Shaping a minibinder for a ferric siderophore reductase

The starting design is a 65-residue minibinder that rests two strands and nearby loops against its target, an NADPH-dependent ferric siderophore reductase from Actinomycetes. All structures and outcomes here are computed predictions, untested by experiment.

Target sequence: MLRITLAGPGLDGFHSYQCDDHVKIVFPDPDGTHRVPTPNAHQMLDWPKPLPTTRRYTVRRYSGGRELDLDFVVHSGGLASTWAERLAVGDPVAIAGPPGAKSFPHNYGHYVFAVDPTGLPAAARWLEESPRDVSVDLVVEFDHEDETGYPLAERAGLRTRWVPRSLLAATVMELPAVPNTFLFAAGEADEIRPLRAWNKDHSLVTGYWKRGVADADED

Starting design: MRILKLERLTKNENGRWRYRLIIGDKVVEFESPSKDKAVLIQVWHEGNIVYVKVEGQKYELEIEE

Modelled complex:
Amino acid sequence: MLRITLAGPGLDGFHSYQCDDHVKIVFPDPDGTHRVPTPNAHQMLDWPKPLPTTRRYTVRRYSGGRELDLDFVVHSGGLASTWAERLAVGDPVAIAGPPGAKSFPHNYGHYVFAVDPTGLPAAARWLEESPRDVSVDLVVEFDHEDETGYPLAERAGLRTRWVPRSLLAATVMELPAVPNTFLFAAGEADEIRPLRAWNKDHSLVTGYWKRGVADADED
Amino acid sequence: MRILKLERLTKNENGRWRYRLIIGDKVVEFESPSKDKAVLIQVWHEGNIVYVKVEGQKYELEIEE
């Protein structure tokens, strides 16, 4: 995971209220040309045509009204991770959003988080911002062992389980039943699909990406 | 720092859940048919006014700096 911190007057008026808020990074074209959206009279954006490449990233932290942190999954040959690794301090970055998010209730007694590296920033932000008197089971997929060093808030009642890729849903389904539980699941759409039936009326299960789909991954 | 807090309250007679949305000291109550899902909430600012859109309704919340 690579953290990029954005700053500057382009963040004037930026806000994020929800742990799974995201922004779109607007990447330059392969030839280096920056084609960016512009605000219009309808409080929306006019996008250049053809559309530039964008990717969605969780607002990991917005500090002091000045600094925006985004955490990038690092993998060989990925567009976003390659772009992020080449950035220097002062390089311009174009972002759009946040457009809104799905909020889940904060008045459950127990929370289960089932996330892969793309969903981990949202879970980590929730641990920092949520009520401290609830218990949490956090099940996190990793693709590479160095990902298990991702910083998580220390809190009573937190149990963290790092599992290899593909074991996320199975691990969640083996958890003991706890009354008054809410499930948040975020990651690869097919891997988390079985969790839609687990704790059905008390869950948010969101495919952040889908293997083999260009809009959802960097290949 | 201002964060959005959401509480799921009781289910009413028509099968819709009552919710409480809290930003700072401001509270909005609304109903949603969100059975097994979170609630889509849009939030934006114009000066000291926070606008919240949820379940097709827009709310104005004046916040202190």

The binder's fourth strand pairs with the target backbone at Ala101 and Ser103. Its first strand follows the target loop from Phe104 to Tyr108, and its N-terminal loop lies against target Tyr17 and Gln18. Each round makes replacements in the template, the best binder so far. Replaced residues always belong to the binder, and the partners they touch belong to the target.

Q: Round 1 changes glutamate 7 to glutamine, where the first strand rests on target Asn107. Does the charge matter?

A: The variant ranks about level, and the template stays. Gln7 keeps the contact, so the charge seems dispensable.

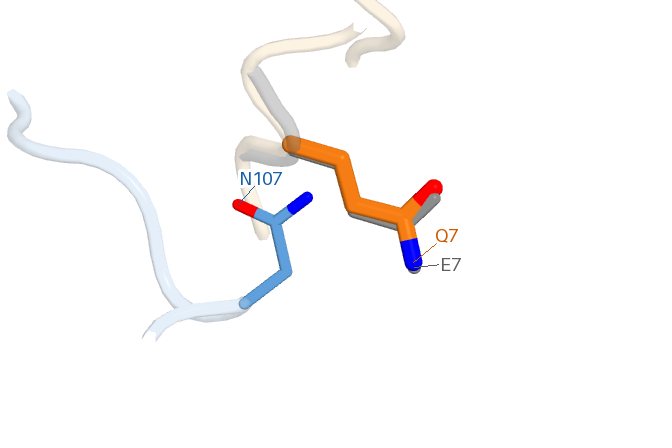
Glutamate 7 to glutamine beside Asn107, with the old side chain gray, the new one orange and the target blue. Here and below, any dashes link polar atoms that lie close in one sampled model; the text counts only contacts that most of the models share.

Q: Round 2 takes lysine 5 to isoleucine, isoleucine 41 to leucine and glutamine 42 to methionine. Lys5 lies on target His106, Ile41 touches Ser103 and makes backbone hydrogen bonds to Gln18 and Ala101, and Gln42 bonds to the Pro99 backbone. What follows?

A: The effect is computed to be neutral, so nothing carries forward. Ile5 also reaches target Pro131 and Leu41 keeps the backbone bonds, while Met42 loses its hydrogen bond. Gains and losses may cancel.

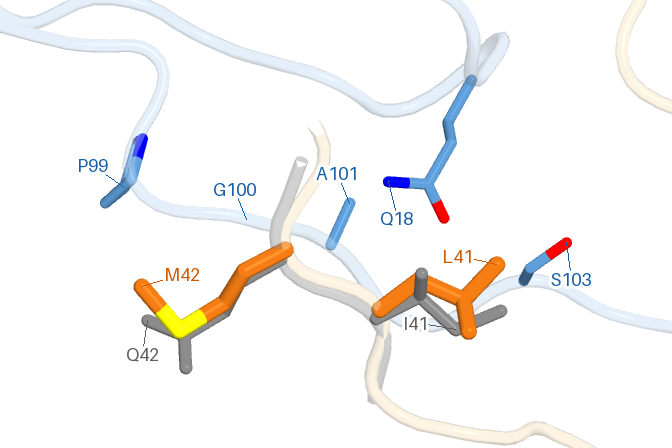
Isoleucine 41 to leucine and glutamine 42 to methionine, with target Gln18, Pro99, Gly100, Ala101 and Ser103.

Q: Round 3 changes leucine 6 to isoleucine, lysine 37 to arginine and valine 43 to leucine. Leu6 covers target Ser103 to Pro105 and pairs with the His106 backbone, Lys37 grazes Ser203, and Val43 meets Tyr17. How do these conservative replacements fare?

A: They rank far lower and are dropped. No reliable binding pose emerges. Isoleucine branches nearer the backbone and may fit the Leu6 site poorly, but any of the three could be responsible.

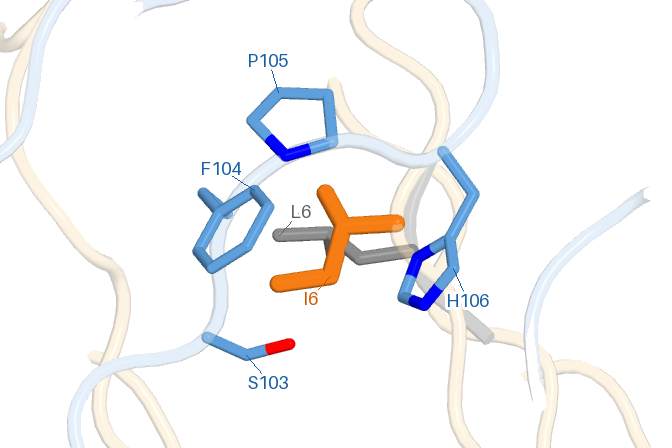
Leucine 6 to isoleucine, overlaid on the template's pose, with target Ser103 to His106.

Q: Round 4 turns aspartate 36 to tryptophan, in a loop that only brushes target Ser203 and Leu204. What does a large ring do here?

A: The ranking holds about steady, as does the template. Trp36 finds no lasting partner, which probably explains its indifference.

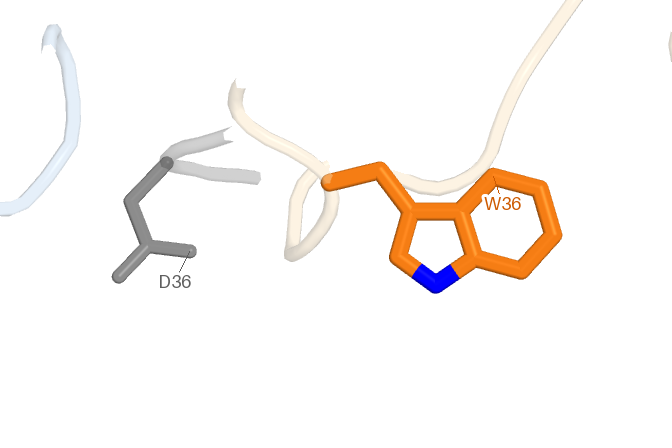
Aspartate 36 to tryptophan, with the old binder overlaid on the new pose and no target residue near enough to draw.

Q: Round 5 brings leucine 40 to isoleucine, isoleucine 41 to threonine and valine 43 to tyrosine. These fourth-strand residues touch target Ala101; Gln18, Ala101 and Ser103; and Tyr17, respectively. What is the result?

A: The variant underperforms in silico and is set aside. Tyr43 hydrogen-bonds to target Tyr17, but Ile40 hardly reaches Ala101 and Thr41 loses its steady contacts. Looser strand pairing probably outweighs the new bond.

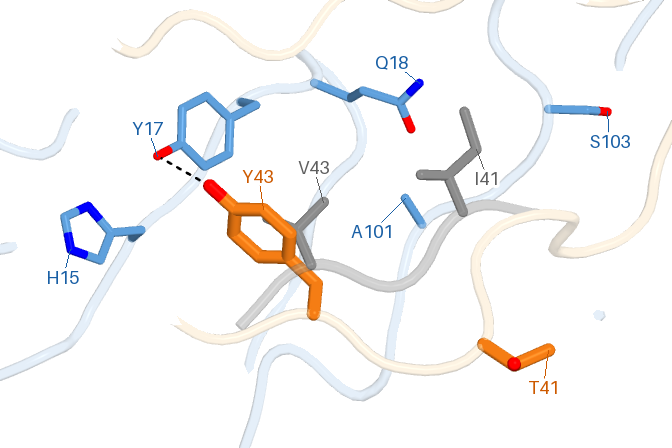
Valine 43 to tyrosine and isoleucine 41 to threonine, with target His15, Tyr17, Gln18, Ala101 and Ser103.

Q: Round 6 changes lysine 5 to tryptophan, against target His106. How does it compare?

A: It ranks about the same and is not kept. Trp5 adds contact with target Pro131, while binder His45 stops packing against Tyr17. Position 5 appears to accept very different side chains.

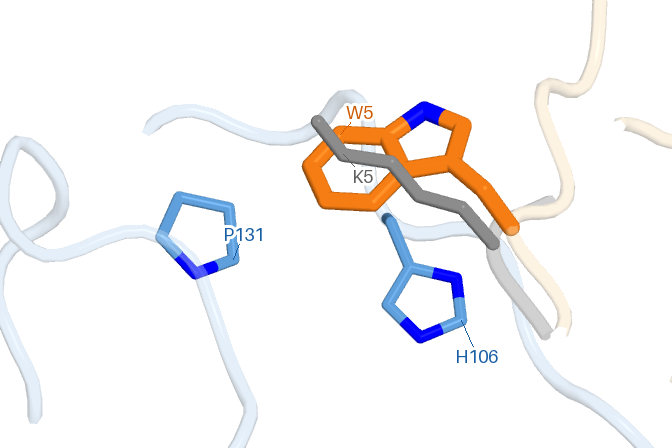
Lysine 5 to tryptophan, with target His106 and Pro131.

Q: Round 7 combines leucine 6 to tyrosine, alanine 38 to histidine, isoleucine 41 to threonine and tryptophan 44 to histidine. Leu6 and Ile41 make their backbone bonds, Ala38 touches target Lys102, Phe104 and Leu204, and Trp44 has no steady partner. What happens?

A: The set is predicted to impair binding and is discarded. Tyr6 preserves leucine's contacts, but His38 loses target Phe104, and Thr41 gives up the Gln18 bond while gaining one to Ser103. Threonine 41 is a recurring suspect, though never isolated.

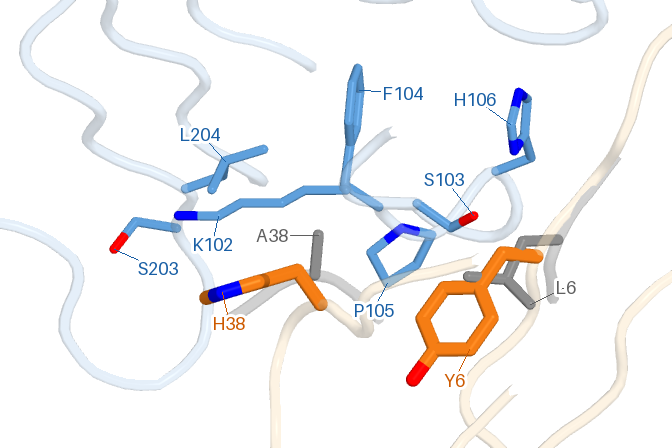
Leucine 6 to tyrosine and alanine 38 to histidine, with target Lys102 to His106, Ser203 and Leu204.

Q: Round 8 takes isoleucine 23 to glutamate, lysine 35 to glutamate, isoleucine 41 to serine and glutamine 42 to glutamate. Ile23 rests on target Tyr17, Lys35 is free, and Ile41 and Gln42 bond to Gln18, Ala101 and Pro99. How does this more polar surface do?

A: It ranks lower, leaving the template in place. The binder shifts, none of the glutamates holds a contact, and Ser41 only skims target Ala101. Losing hydrophobic side chains plausibly unseats it.

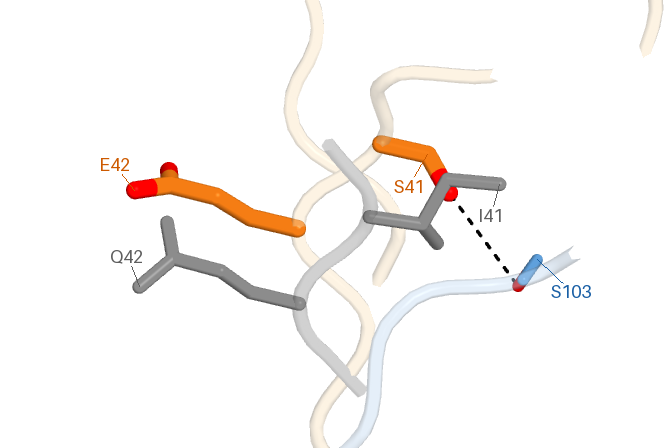
Isoleucine 41 to serine and glutamine 42 to glutamate near target Ser103, with the old binder overlaid on the new pose.

Q: Round 9 changes leucine 4 to serine, lysine 37 to isoleucine, alanine 38 to serine and leucine 40 to valine. Leu4 lies on target Tyr17 and Gln18, Lys37 near Ser203, Ala38 on Lys102, Phe104 and Leu204, and Leu40 on Ala101. What is the effect?

A: The combination is computed to be strongly unfavorable and is dropped. Its placement becomes uncertain, perhaps because nonpolar packing is thinned at several sites at once.

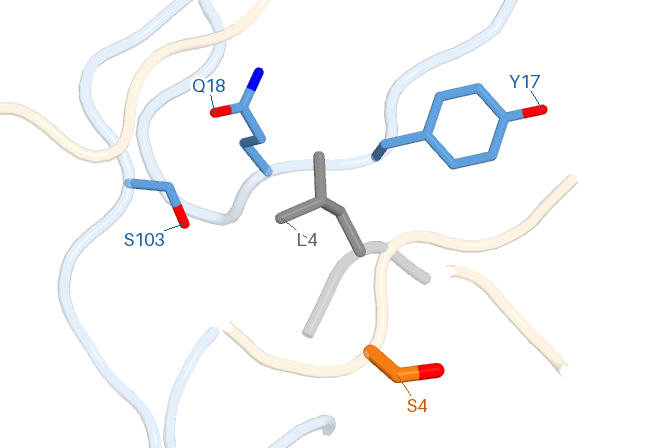
Leucine 4 to serine, overlaid on the template's pose, with target Tyr17, Gln18 and Ser103.

Q: Round 10 makes arginine 2 to lysine, isoleucine 3 to leucine and leucine 40 to tyrosine. Arg2 hydrogen-bonds to target Tyr17, Ile3 touches Glu129, and Leu40 touches Ala101. Where does this land?

A: It outperforms the template in silico and takes its place. Lys2 leaves target Tyr17 for Glu129, Leu3 settles among Gln18, Cys19, Trp126 and Glu129, and Tyr40 spreads over Gly100 to Lys102. Broader packing likely helps, though the credit cannot be divided.

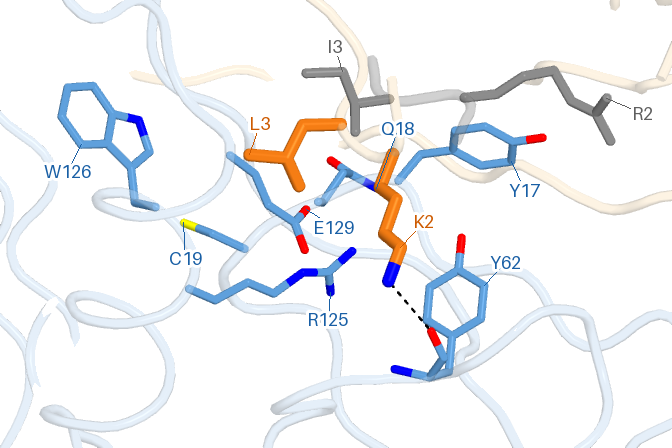
Isoleucine 3 to leucine and arginine 2 to lysine, with target Tyr17 to Cys19, Tyr62, Arg125, Trp126 and Glu129.

Q: Round 11 changes leucine 6 to glutamate, arginine 8 to phenylalanine, valine 39 to tyrosine and isoleucine 41 to glutamine. Arg8 hydrogen-bonds to target Asn107, Tyr108 and Asp201, and the others pair with the backbone at His106, Ser103 and Ala101. What comes of it?

A: The variant ranks far lower, has no dependable pose and is discarded. Burying a charge at position 6 could be costly, and phenylalanine cannot make arginine's side-chain bonds.

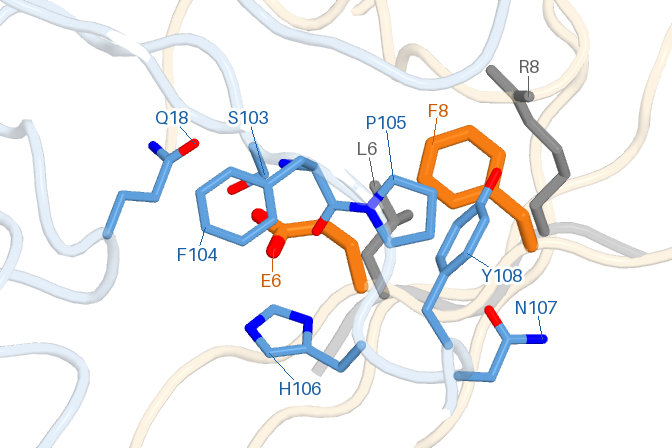
Leucine 6 to glutamate and arginine 8 to phenylalanine, overlaid on the template's pose, with target Gln18 and Ser103 to Tyr108.

Q: Round 12 takes leucine 6 to glutamine, lysine 37 to leucine and valine 39 to asparagine. Leu6 covers target Ser103 to Pro105, Lys37 now touches Lys200, Asp201 and Ser203, and Val39 pairs with Ser103. How do uncharged substitutes perform?

A: They are predicted to impair binding severely and are not kept. The binder finds no clear position. Polar amides may suit these hydrophobic strand sites poorly.

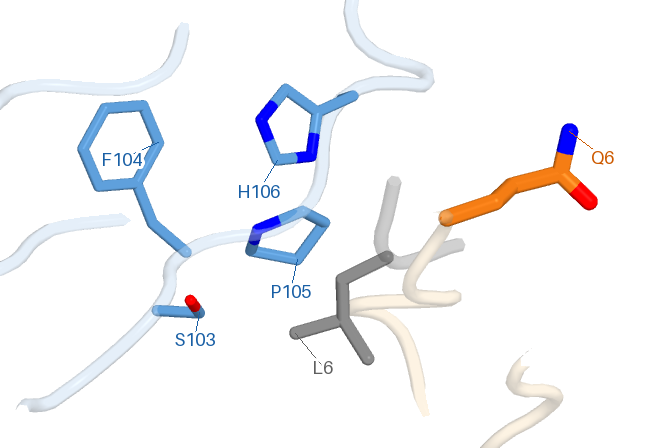
Leucine 6 to glutamine, overlaid on the template's pose, with target Ser103 to His106.

Q: Round 13 brings leucine 4 to tryptophan, lysine 5 to glutamine, leucine 6 to aspartate and tyrosine 40 to threonine. Residues 4 to 6 touch target Tyr17, Gln18 and Ser103 to His106, while Tyr40 covers Gly100 to Lys102. What is predicted?

A: The variant underperforms badly in silico, without a trustworthy pose, so the template stands. Aspartate against target Phe104 and Pro105 is a likely contributor.

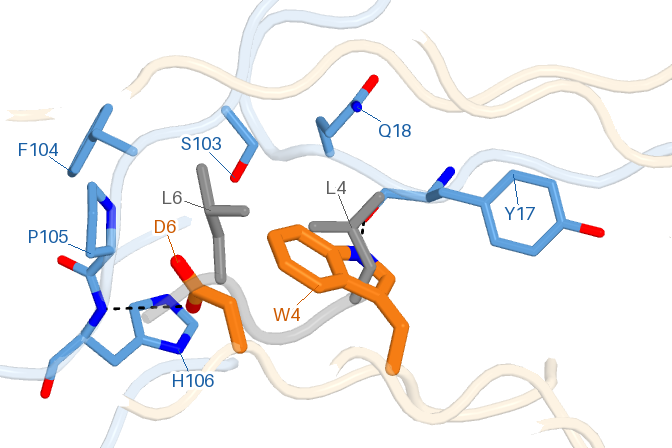
Leucine 6 to aspartate and leucine 4 to tryptophan, with target Tyr17, Gln18 and Ser103 to His106.

Q: Round 14 changes lysine 5 to histidine, alanine 38 to methionine, tyrosine 40 to glutamate and valine 43 to tryptophan. These touch target His106; Phe104 and Leu204; Gly100 to Lys102; and Tyr17, respectively. How does it rank?

A: It ranks lower and is dropped. Met38 and Trp43 reach more of the target, but Glu40 retains only Lys102, and binder Leu3 loses target Cys19 and Trp126. The added bulk may displace more useful packing.

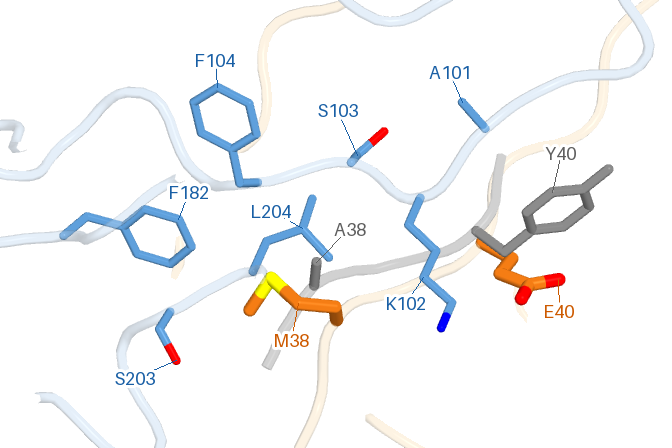
Alanine 38 to methionine and tyrosine 40 to glutamate, with target Ala101 to Phe104, Phe182, Ser203 and Leu204.

Q: Round 15 trims isoleucine 41 to valine, where the backbone bonds to target Gln18 and Ala101. Does one carbon matter?

A: The replacement is computed to be neutral, and the template stays. Val41 keeps the bonds, suggesting that a smaller hydrophobic side chain suffices.

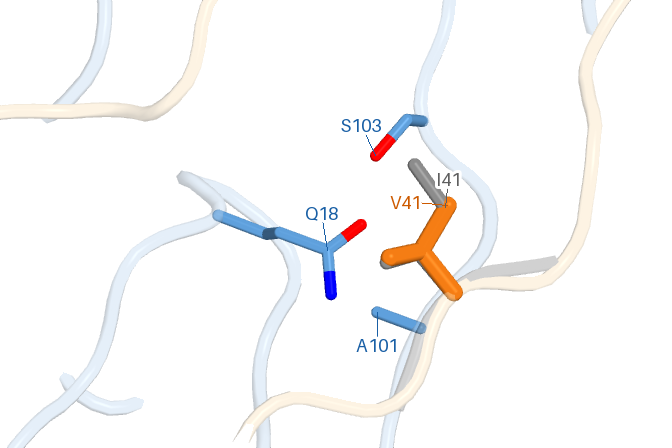
Isoleucine 41 to valine, with target Gln18, Ala101 and Ser103.

Q: Round 16 shortens lysine 37 to alanine, in the loop against target Lys200, Asp201 and Ser203. What does that do?

A: It is predicted to improve binding and enters the template. Ala37 touches target Pro105 and binder Arg8 regains a bond to His202, although binder Ala38 loses Phe104. A small, neutral residue may let the loop settle better and avoid repulsion from target Lys200.

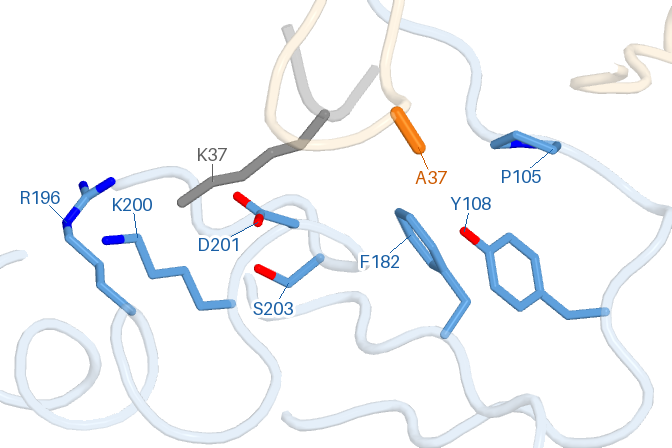
Lysine 37 to alanine, with target Pro105, Tyr108, Phe182, Arg196, Lys200, Asp201 and Ser203.

Q: Round 17 combines lysine 5 to histidine, arginine 18 to proline, lysine 35 to serine and isoleucine 41 to valine. Lys5 lies on target His106, Arg18 has no steady partner, Lys35 grazes Asp201, and Ile41 bonds to Gln18 and Ala101. What is the outcome?

A: The variant ranks higher and becomes the template. His5 and Val41 keep the old contacts, and Pro18 stays clear of the target. Ser35 and the Ala37 backbone now hydrogen-bond to target Asp201, although binder Asp36 comes near that like charge. Valine was neutral alone, so the loop's new bonds are a plausible but unisolated cause.

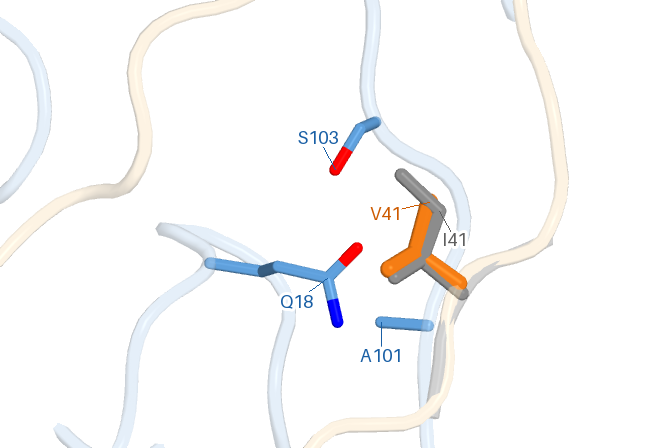
Isoleucine 41 to valine, with target Gln18, Ala101 and Ser103.

The best design overall carries the replacements of rounds 10, 16 and 17. It ranks far higher than the start, with a confidently predicted interface.

Final design: MKLLHLERLTKNENGRWPYRLIIGDKVVEFESPSSDAAVYVQVWHEGNIVYVKVEGQKYELEIEE

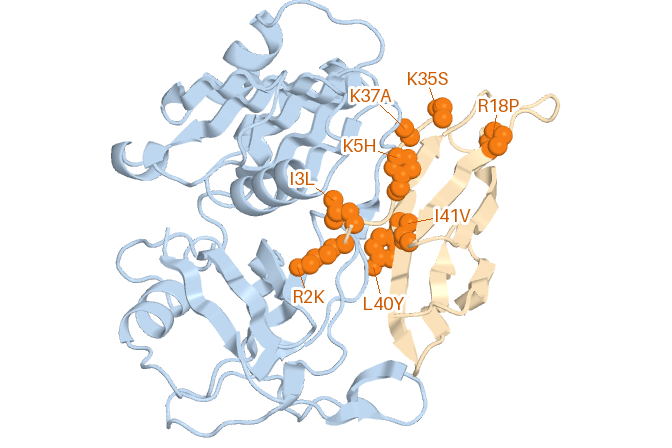
The final complex, with the target pale blue, the binder pale orange and side chains that differ from the start as orange spheres.

The predictions favor a binder whose backbone pairs with target Tyr17, Ala101, Ser103 and His106 through positions 4, 41, 39 and 6, each carrying an aliphatic side chain. Leucine at 6 is the safest choice, and isoleucine, leucine or valine serves at 41. The best-ranked design also has leucine at 3 near target Trp126, arginine at 8 against Pro105, tyrosine at 40 over Gly100 to Lys102, and small residues at 35 and 37 beside Asp201. Positions 5, 7 and 36 appear tolerant.

The predictions disfavor polar or charged residues at 6 and 41, and larger residues at 38 and 43, although these appear only alongside other replacements. Extra contacts seem to bring little when they cost the strand pairing or existing hydrophobic packing.